# Fitting an antibody to a Streptomyces XRE family regulator

Our starting design was an antibody Fv, with a heavy chain (HC) and a light chain (LC), modelled against an XRE family transcriptional regulator from Streptomyces, possibly just one domain of it. Every structure and every change in binding described here was computed, and none was measured.

Target: MTNHTEFAAWVEKTAVKAGFDVDIPRSGAIGVLGAEIGTTYSTVVRVLAGERVPAYRFWPAWSEALKVPMESFRLEARKALLGEGRS

Starting design: VH: QVQLVQSGAEVKKPGSSVKVSCKASGGSIRSLSISWVRQAPGQGLEWMGWIIPVYDATNYAQKFQGRVIITADESSNTAYMELNSLKSEDTAVYYCAKVGLGYSSGGYGTTGLFLDIWGQGTMVTVSS VL: DIVLTQTPLSLPVSLGDQASISCRSSQSLLDDYGDNDLHWYLQKPGQSPKLLIYKASNRASGVPDRFSGSGSGTDFTLKISRVEAEDLGVYFCSQDYNDDPTTFGAGTKLELK

Computed backbone of the complex, before any changes:
């Protein structure tokens, strides 16, 4: 549907690989991931739902929590941002 | 195009509960984010909460915490809002609405909590 | 809690007039993405609200170009260049700053003199 949907799927898969069972309803993992990043449950849910790309100032924290290199996170996030609008 | 069709008007007594339905068509409820907003007669709009069905995730306005339950049923493609312990001040039209897709001011696409498609509304009257 | 104050609460007009409606926020709505999280809705008599403008200045699909939104931070304006009969109703601003819960302004009723 949107480039946010592809990014959201990548975030979900990557979070699961990093040990956050965000794909299991009511596991509490979304809240735990939020705490690890230093953001809210609502923000993490909206990212996973494809409604948001994380704000730039949080990208290092997301990269660290997801256990991916910052460059990998930056590439995926920029693809979602550029693909949703004019480049 | 997604459409949201709500259940019919209800008349309720104080202390009872109401459950309003919001059936989606033209898309799966699972792929939507649904907000509930109410409007008392002659008054403005008041946000109640939202649901993101894919994660069974909800967020409620503090005013309604403990009294409102928002759910979604994928098999019927329907979202629900239940309001308990009704009082006369709960008399209002209740709307469901979906979160829209849009662009950021920098030209990049992003979403927000702006509501682009609304149901027709459900009048709930609470009177003794 | 972010409070939105709309002025005026009632705006009498003649058809063909330019109309201007203000929404002031108790704090800046410029979010971490560089967007102003301020939206405008029109509710015509007997109808549900309809989105007009999202993120301060973006017209929703199907909204005529006589509607324009402007502003940043705390002060926002909706303008209608030439009021038509179908524009009559109540205009609401709303906000969702950094995923905070949505709040609405009290509304501005656009009505004939």
């Amino acid at each position: 549907m949107t480039n946010h949907t592809e990014f959201a799927a990548w975030v979900e898969k990557t979070a699961v690989k990093a040990g956050f069972d965000v794909d299991i309803p009511r596991s509490g993992a979304i809240g735990v991931l939020g705490a690890e990043i230093g953001t809210t449950y609502s923000t993490v849910v909206r990212v996973l739902a494809g409604e948001r790309v994380p704000a730039y100032r949080f990208w290092p924290a997301w990269s660290e929590a997801l256990k991916v290199p910052m460059e990998s996170f930056r590439l995926e996030a920029r693809k979602a941002l550029l693909g949703e609008g004019r480049s | 195009q997604v459409q949201l069709v709500q259940s019919g008007a209800e008349v309720k007594k104080p202390g009872s509960s109401v459950k309003v339905s919001c059936k989606a068509s033209g898309g799966s409820i699972r792929s939507l984010s649904i907000s509930w907003v109410r409007q008392a007669p002659g008054q403005g709009l008041e946000w109640m909460g939202w649901i993101i069905p894919v994660y069974d995730a909800t967020n409620y306005a503090q005013k309604f915490q403990g009294r409102v339950i928002i759910t979604a049923d994928e098999s019927s493609n329907t979202a629900y809002m239940e309001l308990n312990s009704l009082k006369s001040e709960d008399t209002a039209v209740y709307y469901c609405a979906k979160v829209g897709l849009g662009y950021s001011s920098g030209g990049y696409g992003t979403t927000g909590l702006f509501l682009d498609i609304w149901g027709q509304g459900t009048m709930v009257t609470v009177s003794s | 809690d972010i409070v939105l104050t709309q002025t005026p609460l009632s705006l009498p007009v003649s058809l063909g007039d330019q109309a201007s409606i203000s929404c002031r926020s108790s704090q800046s709505l410029l979010d971490d993405y560089g967007d102003n999280d301020l939206h405008w809705y029109l509710q015509k008599p007997g109808q549900s609200p309809k989105l007009l403008i999202y993120k301060a200045s973006n017209r929703a699909s199907g909204v005529p170009d006589r509607f324009s939104g402007s502003g940043s931070g705390t002060d926002f304006t909706l303008k209608i260049s030439r009021v038509e009969a179908e524009d009559l109703g109540v205009y609401f601003c709303s906000q969702d700053y950094n995923d905070d819960p949505t709040t609405f302004g009290a509304g501005t009723k656009l009505e004939l003199k």

Numbering runs sequentially along each chain, and residues without an HC or LC label belong to the target.

CDR-H2 lay across the target helix bearing Tyr41, Val45 and Leu48, while CDR-H3 reached Glu51 and, farther along the chain, Leu81 and Leu82. The light chain met the stretch from Arg52 to Arg57 with a tyrosine and three aspartates. Each variant was made from the best design so far, the working design, and compared with it.

## 1. HC D56W + HC A57M + LC Y33I

In CDR-H2, HC Asp56 formed a salt bridge with Arg26, and HC Ala57 rested against Tyr41 and Val45. In CDR-L1, LC Tyr33 touched Arg52, Pro54 and Ala55 and hydrogen-bonded to the Val53 backbone.

The variant scored far below the starting design, and no reliable complex emerged. Lost polar contacts or crowding at the helix could have been responsible, but the three substitutions could not be separated.

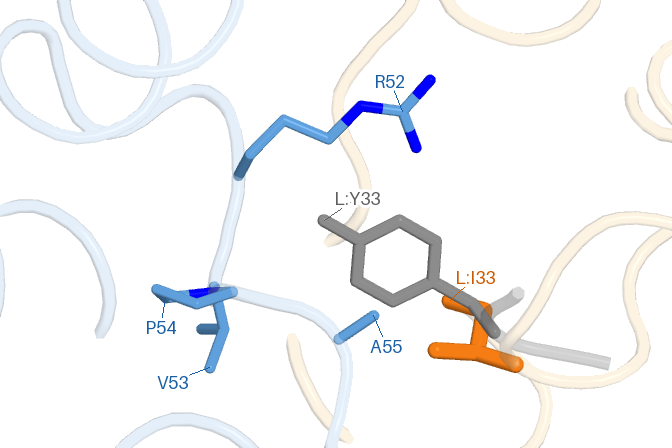
LC Y33I overlaid on the earlier pose beside target Arg52, Val53, Pro54 and Ala55, with the old side chain gray, the new one orange and target residues blue. In every panel, a dashed line is a polar contact in that particular model; the text counts only contacts that most of the models share.

## 2. HC Y108V

HC Tyr108, in CDR-H3, leaned on Leu81 and Leu82. Shrinking it to valine left the predicted binding about level, so the tyrosine stayed. Valine kept only the Leu82 contact, suggesting that a small hydrophobic group sufficed here.

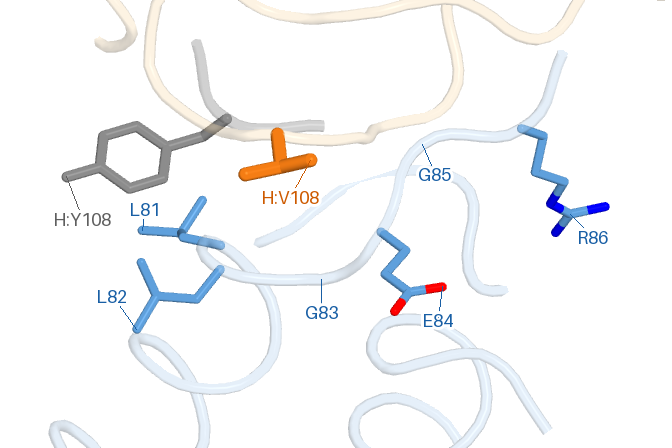
HC Y108V beside the target stretch from Leu81 to Arg86.

## 3. HC V54R

HC Val54 sat in CDR-H2 without a lasting target contact. Arginine there was expected to help, and this became the working design.

The long, positive side chain formed a salt bridge with Glu12, the likely source of the gain, since valine had neither the reach nor the charge. Elsewhere, HC Val99 picked up Glu51, and HC Gly109 lost its backbone hydrogen bond to His4.

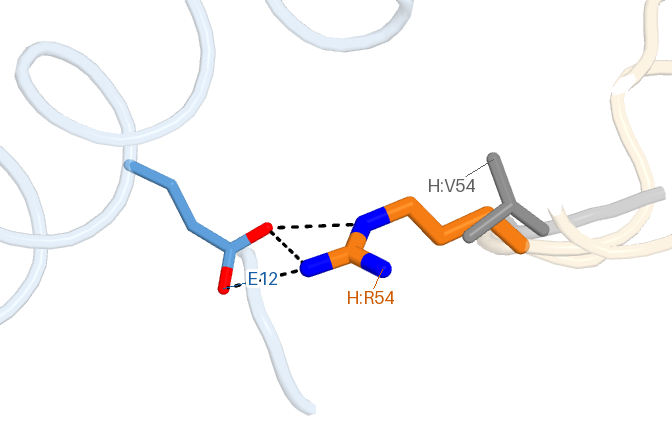
HC V54R with target Glu12.

## 4. HC D56E + HC Y108V + HC T111L

HC Asp56 was still paired with Arg26. In CDR-H3, HC Tyr108 touched Leu81 and Leu82, and HC Thr111 now lay against Arg52. This variant scored above the working design, and all three substitutions were carried forward.

HC Glu56 preserved the salt bridge and added packing on Pro25. HC Leu111 spread over His4, Glu51 and Arg52, HC Leu101 gained His4, and HC Val108 only grazed Leu81. Since Y108V alone had been neutral, the added packing from the other two was a plausible explanation, though neither could be credited individually.

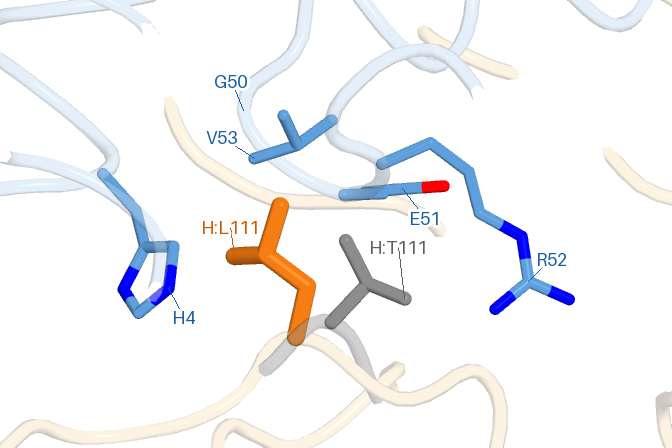
HC T111L among target His4, Gly50, Glu51, Arg52 and Val53.

## 5. HC S105W

HC Ser105, in CDR-H3, had no consistent partner on the target. Tryptophan scored about the same and was not kept. It found no partner either, so its large ring apparently added nothing to the interface.

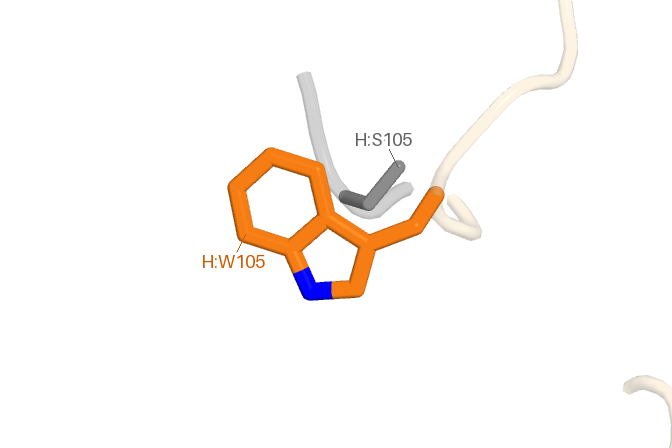
HC S105W, with the old binder overlaid on the new pose and no target residue near enough to draw.

## 6. HC L111F

HC Leu111 covered His4, Glu51 and Arg52. Phenylalanine was expected to make little difference, and leucine remained.

The ring added Gly50 and Val53 to those contacts, while LC Tyr33 lost Ala55. Leucine may already have supplied the useful packing, and touching more residues did not improve the prediction.

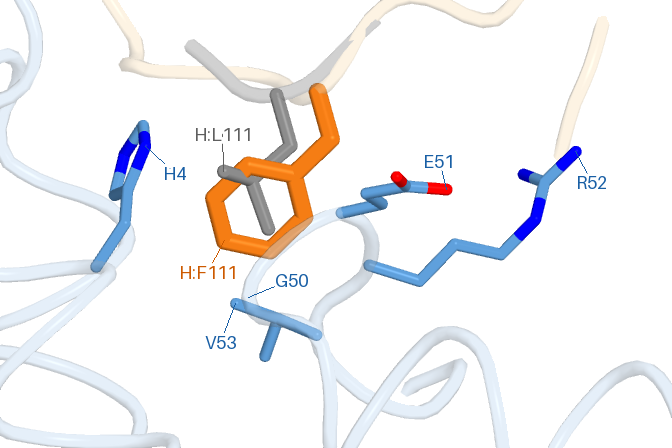
HC L111F beside target His4 and the loop from Gly50 to Val53.

## 7. LC Y33H

By now, LC Tyr33 hydrogen-bonded to the Pro54 backbone and packed against Ala55 and Leu81. Histidine scored above it and entered the working design.

The smaller ring kept that hydrogen bond and touched Val53, Tyr56 and Leu81. Next door, LC Asp32 gained packing on Tyr56 and hydrogen bonds to the backbones of Tyr56 and Arg57. Removing bulk may have let CDR-L1 settle closer, so that part of the benefit came through the neighbor.

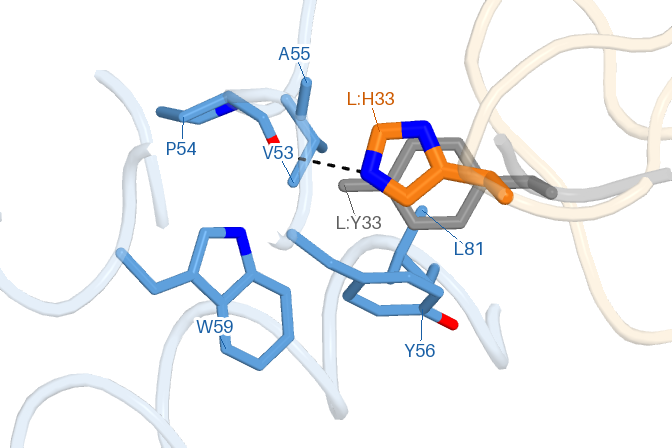
LC Y33H with target Val53, Pro54, Ala55, Tyr56, Trp59 and Leu81.

## 8. LC D96E

LC Asp96, in CDR-L3, held Arg52 through a salt bridge and a backbone hydrogen bond. With glutamate the prediction hardly moved, and aspartate was retained. The salt bridge survived without the hydrogen bond, suggesting that charge mattered more than exact length.

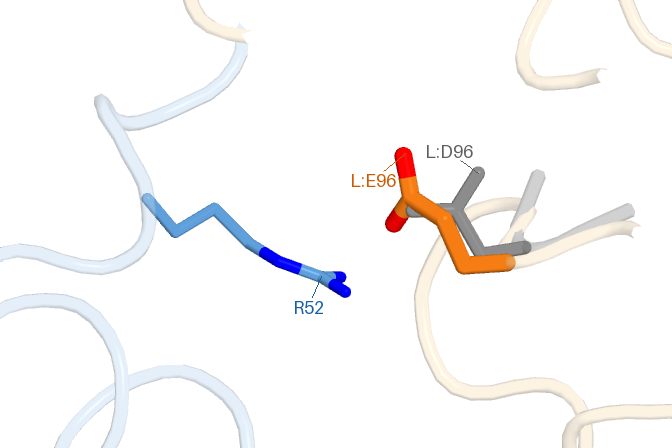
LC D96E with target Arg52.

## 9. LC D32W

LC Asp32, in CDR-L1, packed on Ala55 and Tyr56, hydrogen-bonded to the Tyr56 and Arg57 backbones, and formed a salt bridge with Arg57. Tryptophan was expected to hurt badly and was dropped.

It lay against Pro54, Ala55, Tyr56 and Leu81 but made none of those polar bonds. LC His33 also lost its hold on Pro54 and Tyr56, and HC Leu101 left His4. Broad packing seemed a poor replacement for a carboxylate that satisfied both backbone amides and a positive charge.

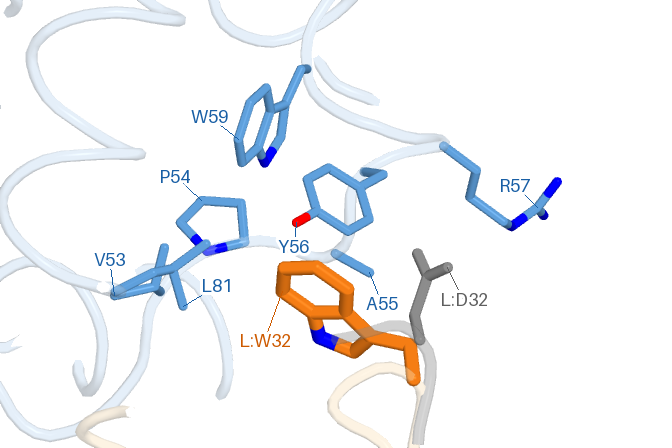
LC D32W beside target Val53 to Arg57, Trp59 and Leu81.

## 10. LC D32V

The same aspartate, with its bonds to Tyr56 and Arg57, was next changed to valine. The result fell far below the working design.

Valine touched only Ala55. LC His33 again lost Pro54 and Tyr56, and HC Tyr103 lost its hydrogen bond to the Ala80 backbone. With both a large and a small hydrophobic residue faring poorly, the missing carboxylate was a likelier cause than size.

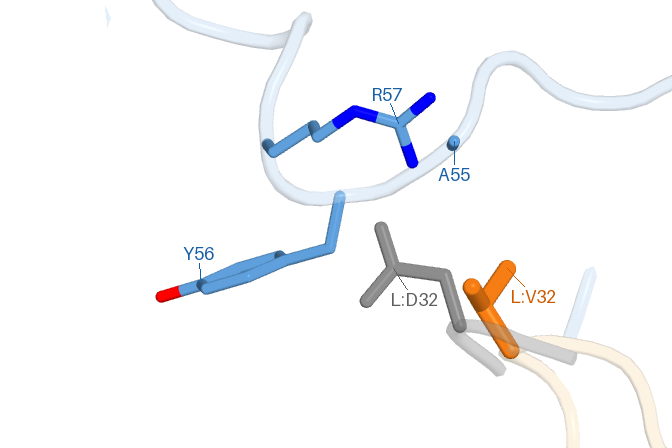
LC D32V with target Ala55, Tyr56 and Arg57.

## 11. HC R54K

HC Arg54 formed the salt bridge with Glu12. Lysine scored on a par with it, and arginine stayed. The bridge persisted, consistent with a position that needed a long, positive side chain of either kind.

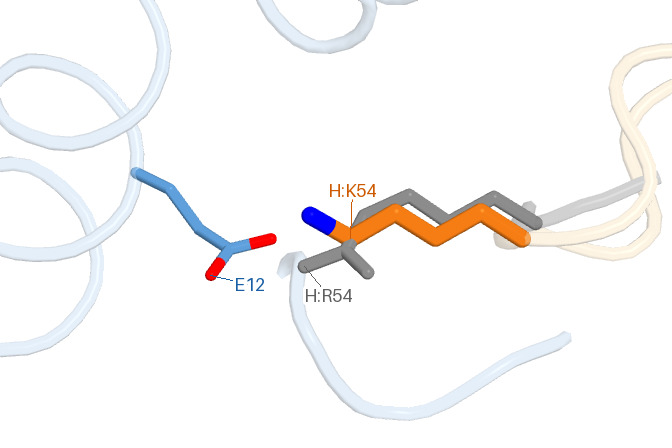
HC R54K with target Glu12.

## 12. HC E56Q + HC Y103Q + HC L113D

HC Glu56 engaged Pro25 and Arg26. In CDR-H3, HC Tyr103 hydrogen-bonded to the Ala80 backbone and packed on Ala80, Leu81 and Gly83, while HC Leu113 lay against Arg46, Glu51 and Arg52. Together, the substitutions were expected to hurt, and none was kept.

HC Gln56 retained Pro25 but exchanged the salt bridge for a hydrogen bond, HC Gln103 had no steady partner, and HC Asp113 traded its packing for a salt bridge with Arg52. The binder shifted, gaining a few contacts through CDR-H1 and CDR-H2 while HC Leu101 and HC Leu111 left His4. Lost CDR-H3 packing may have outweighed the new charge pair, but no single cause was isolated.

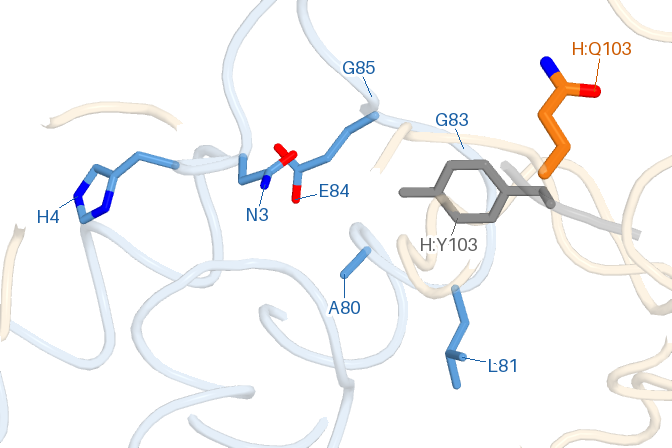
HC Y103Q near target Asn3, His4, Ala80, Leu81 and Gly83 to Gly85.

## 13. HC S33D + HC Y55G + LC D99S

HC Ser33, in CDR-H1, hydrogen-bonded to Glu51. HC Tyr55, in CDR-H2, packed on Ile30 and Leu48 and hydrogen-bonded to Glu12 and the Leu48 backbone. LC Asp99, in CDR-L3, touched Arg46 and paired with Arg52.

This combination scored far below the working design and gave no dependable pose. It put an acid where serine had met Glu51, deleted a well-seated ring and removed a charge partner, any of which could have been costly.

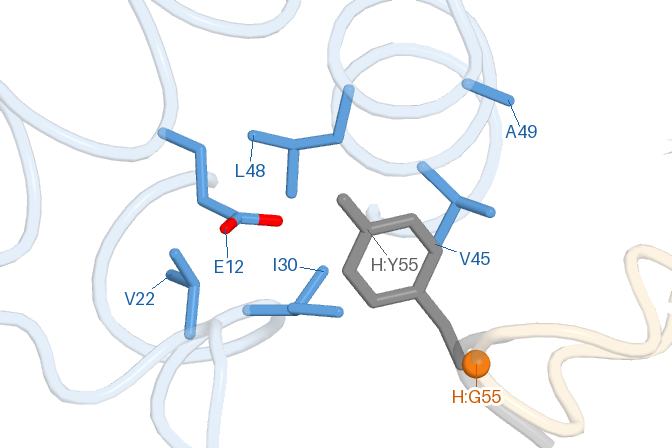
HC Y55G overlaid on the earlier pose, with target Glu12, Val22, Ile30, Val45, Leu48 and Ala49.

## 14. HC I52L + HC T110R + LC S61Y

HC Ile52, in CDR-H2, fitted against Val45, Arg46 and Ala49. HC Thr110, in CDR-H3, touched Leu81, and LC Ser61, in CDR-L2, had no regular contact. The variant came in below the working design and was set aside.

HC Leu52 kept only Val45, and LC Tyr61 found no partner. HC Arg110 packed on Glu84 and bonded to its backbone, but approached the like-charged Arg86. CDR-H3 gained further contacts at Glu84 and Gly85 while losing others at Glu51, Ala80 and Gly83. Poorer helix packing, repulsion or this rearrangement could each have contributed.

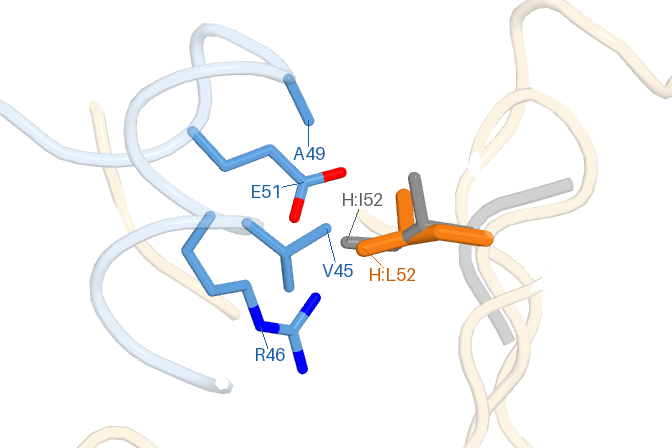
HC I52L with target Val45, Arg46, Ala49 and Glu51.

## 15. HC I52L + HC L113Y + LC D32F

HC Ile52 packed on Val45, Arg46 and Ala49, HC Leu113 on Arg46, Glu51 and Arg52, and LC Asp32 bonded to Tyr56 and Arg57. Changing all three was expected to hurt severely, and the variant was discarded.

No trustworthy complex was obtained. Losing LC Asp32 might have been enough, judging by the tryptophan and valine variants, though the HC substitutions may have added to the damage.

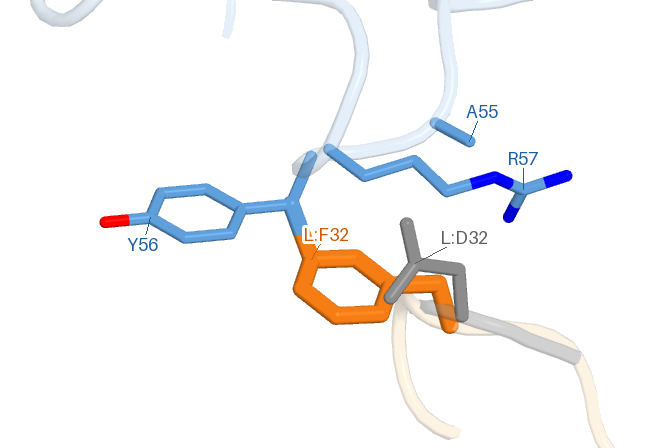
LC D32F with target Ala55, Tyr56 and Arg57.

## 16. LC H33I

LC His33 touched Val53, Tyr56 and Leu81 and hydrogen-bonded to the Pro54 backbone. Isoleucine scored roughly level, so histidine stayed.

Isoleucine kept only Val53 and Tyr56, and CDR-H3 exchanged several contacts, gaining backbone hydrogen bonds with Glu51 and Leu81. The Pro54 bond thus looked dispensable, and being smaller than tyrosine may have been what counted. This also cast suspicion on the HC substitutions in variant 1, although the background differed.

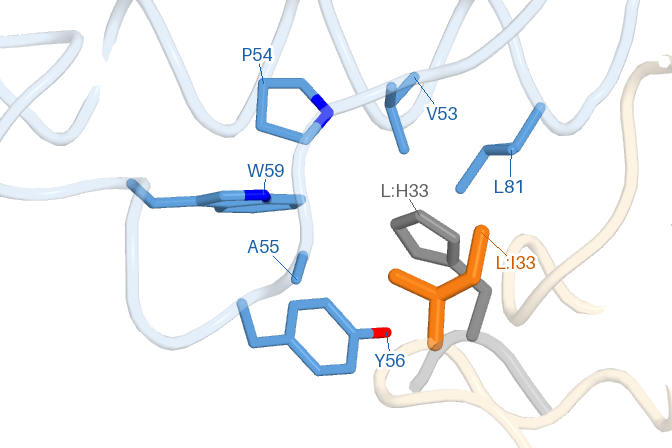
LC H33I beside target Val53 to Tyr56, Trp59 and Leu81.

## 17. LC S61K

LC Ser61 lay in CDR-L2, outside the steady interface. No real change was expected from lysine, and it was not adopted. Like serine and tyrosine, it made no lasting contact, which probably left its charge with little to do.

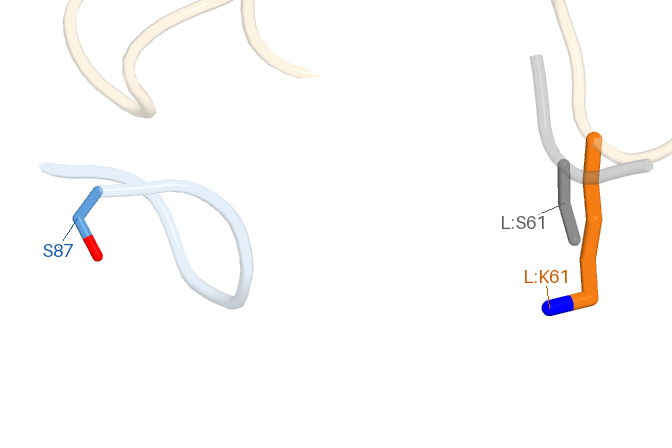
LC S61K with target Ser87.

## 18. HC S33N

HC Ser33 made its hydrogen bond to Glu51. Asparagine scored below it, and serine was retained.

Asparagine kept the bond and added packing on Glu51, while HC Tyr55 gained packing on Glu12. These contacts did not explain the decline, though the larger amide may have fitted less comfortably.

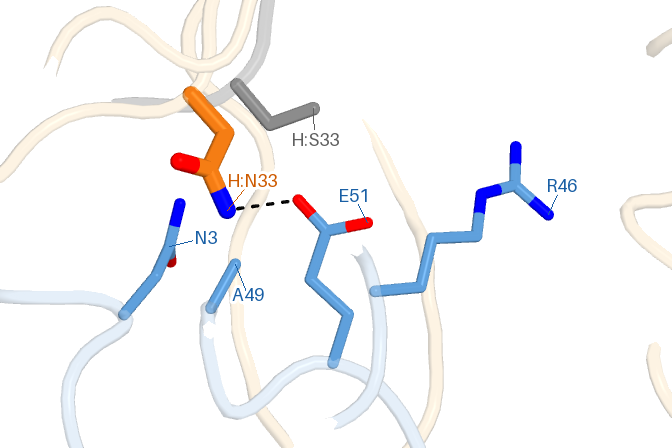
HC S33N with target Asn3, Arg46, Ala49 and Glu51.

## The final design and what this target wants

The best design overall was variant 7, carrying HC V54R + HC D56E + HC Y108V + HC T111L + LC Y33H. It scored far above the start, and its interface was predicted with confidence.

Final design: VH: QVQLVQSGAEVKKPGSSVKVSCKASGGSIRSLSISWVRQAPGQGLEWMGWIIPRYEATNYAQKFQGRVIITADESSNTAYMELNSLKSEDTAVYYCAKVGLGYSSGGVGTLGLFLDIWGQGTMVTVSS VL: DIVLTQTPLSLPVSLGDQASISCRSSQSLLDDHGDNDLHWYLQKPGQSPKLLIYKASNRASGVPDRFSGSGSGTDFTLKISRVEAEDLGVYFCSQDYNDDPTTFGAGTKLELK

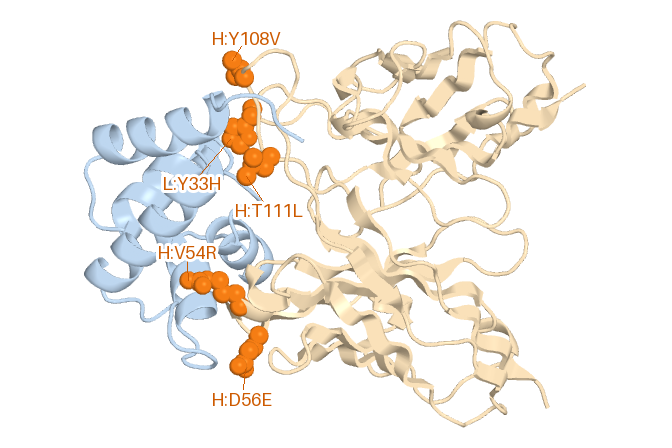
The final complex, with the target pale blue, the binder pale orange and side chains that differ from the start shown as orange spheres.

Above all, the predictions favored well-placed charges. They called for aspartate at LC 32, against Arg57 and the adjoining backbone, and arginine or lysine at HC 54, opposite Glu12. Acids at HC 56, LC 96, LC 99 and LC 100 met Arg26, Arg52 and Arg46, with either aspartate or glutamate serving at LC 96.

Between those charges, the favored design packed closely. HC Trp50, HC Ile52, HC Tyr55 and HC Ala57 covered the helix from Tyr41 to Ala49, HC Leu111 and HC Leu113 lay on Glu51 and Arg52, and HC Tyr103 met Ala80 and Leu81, although most of these were never changed alone. Leucine or phenylalanine suited HC 111, histidine or isoleucine suited LC 33, and serine was preferred at HC 33.

The predictions argued most clearly against hydrophobic replacements for LC Asp32, and also against asparagine at HC 33. They offered no reward for extra bulk at HC 105 or a positive charge at LC 61, where side chains did not engage the target.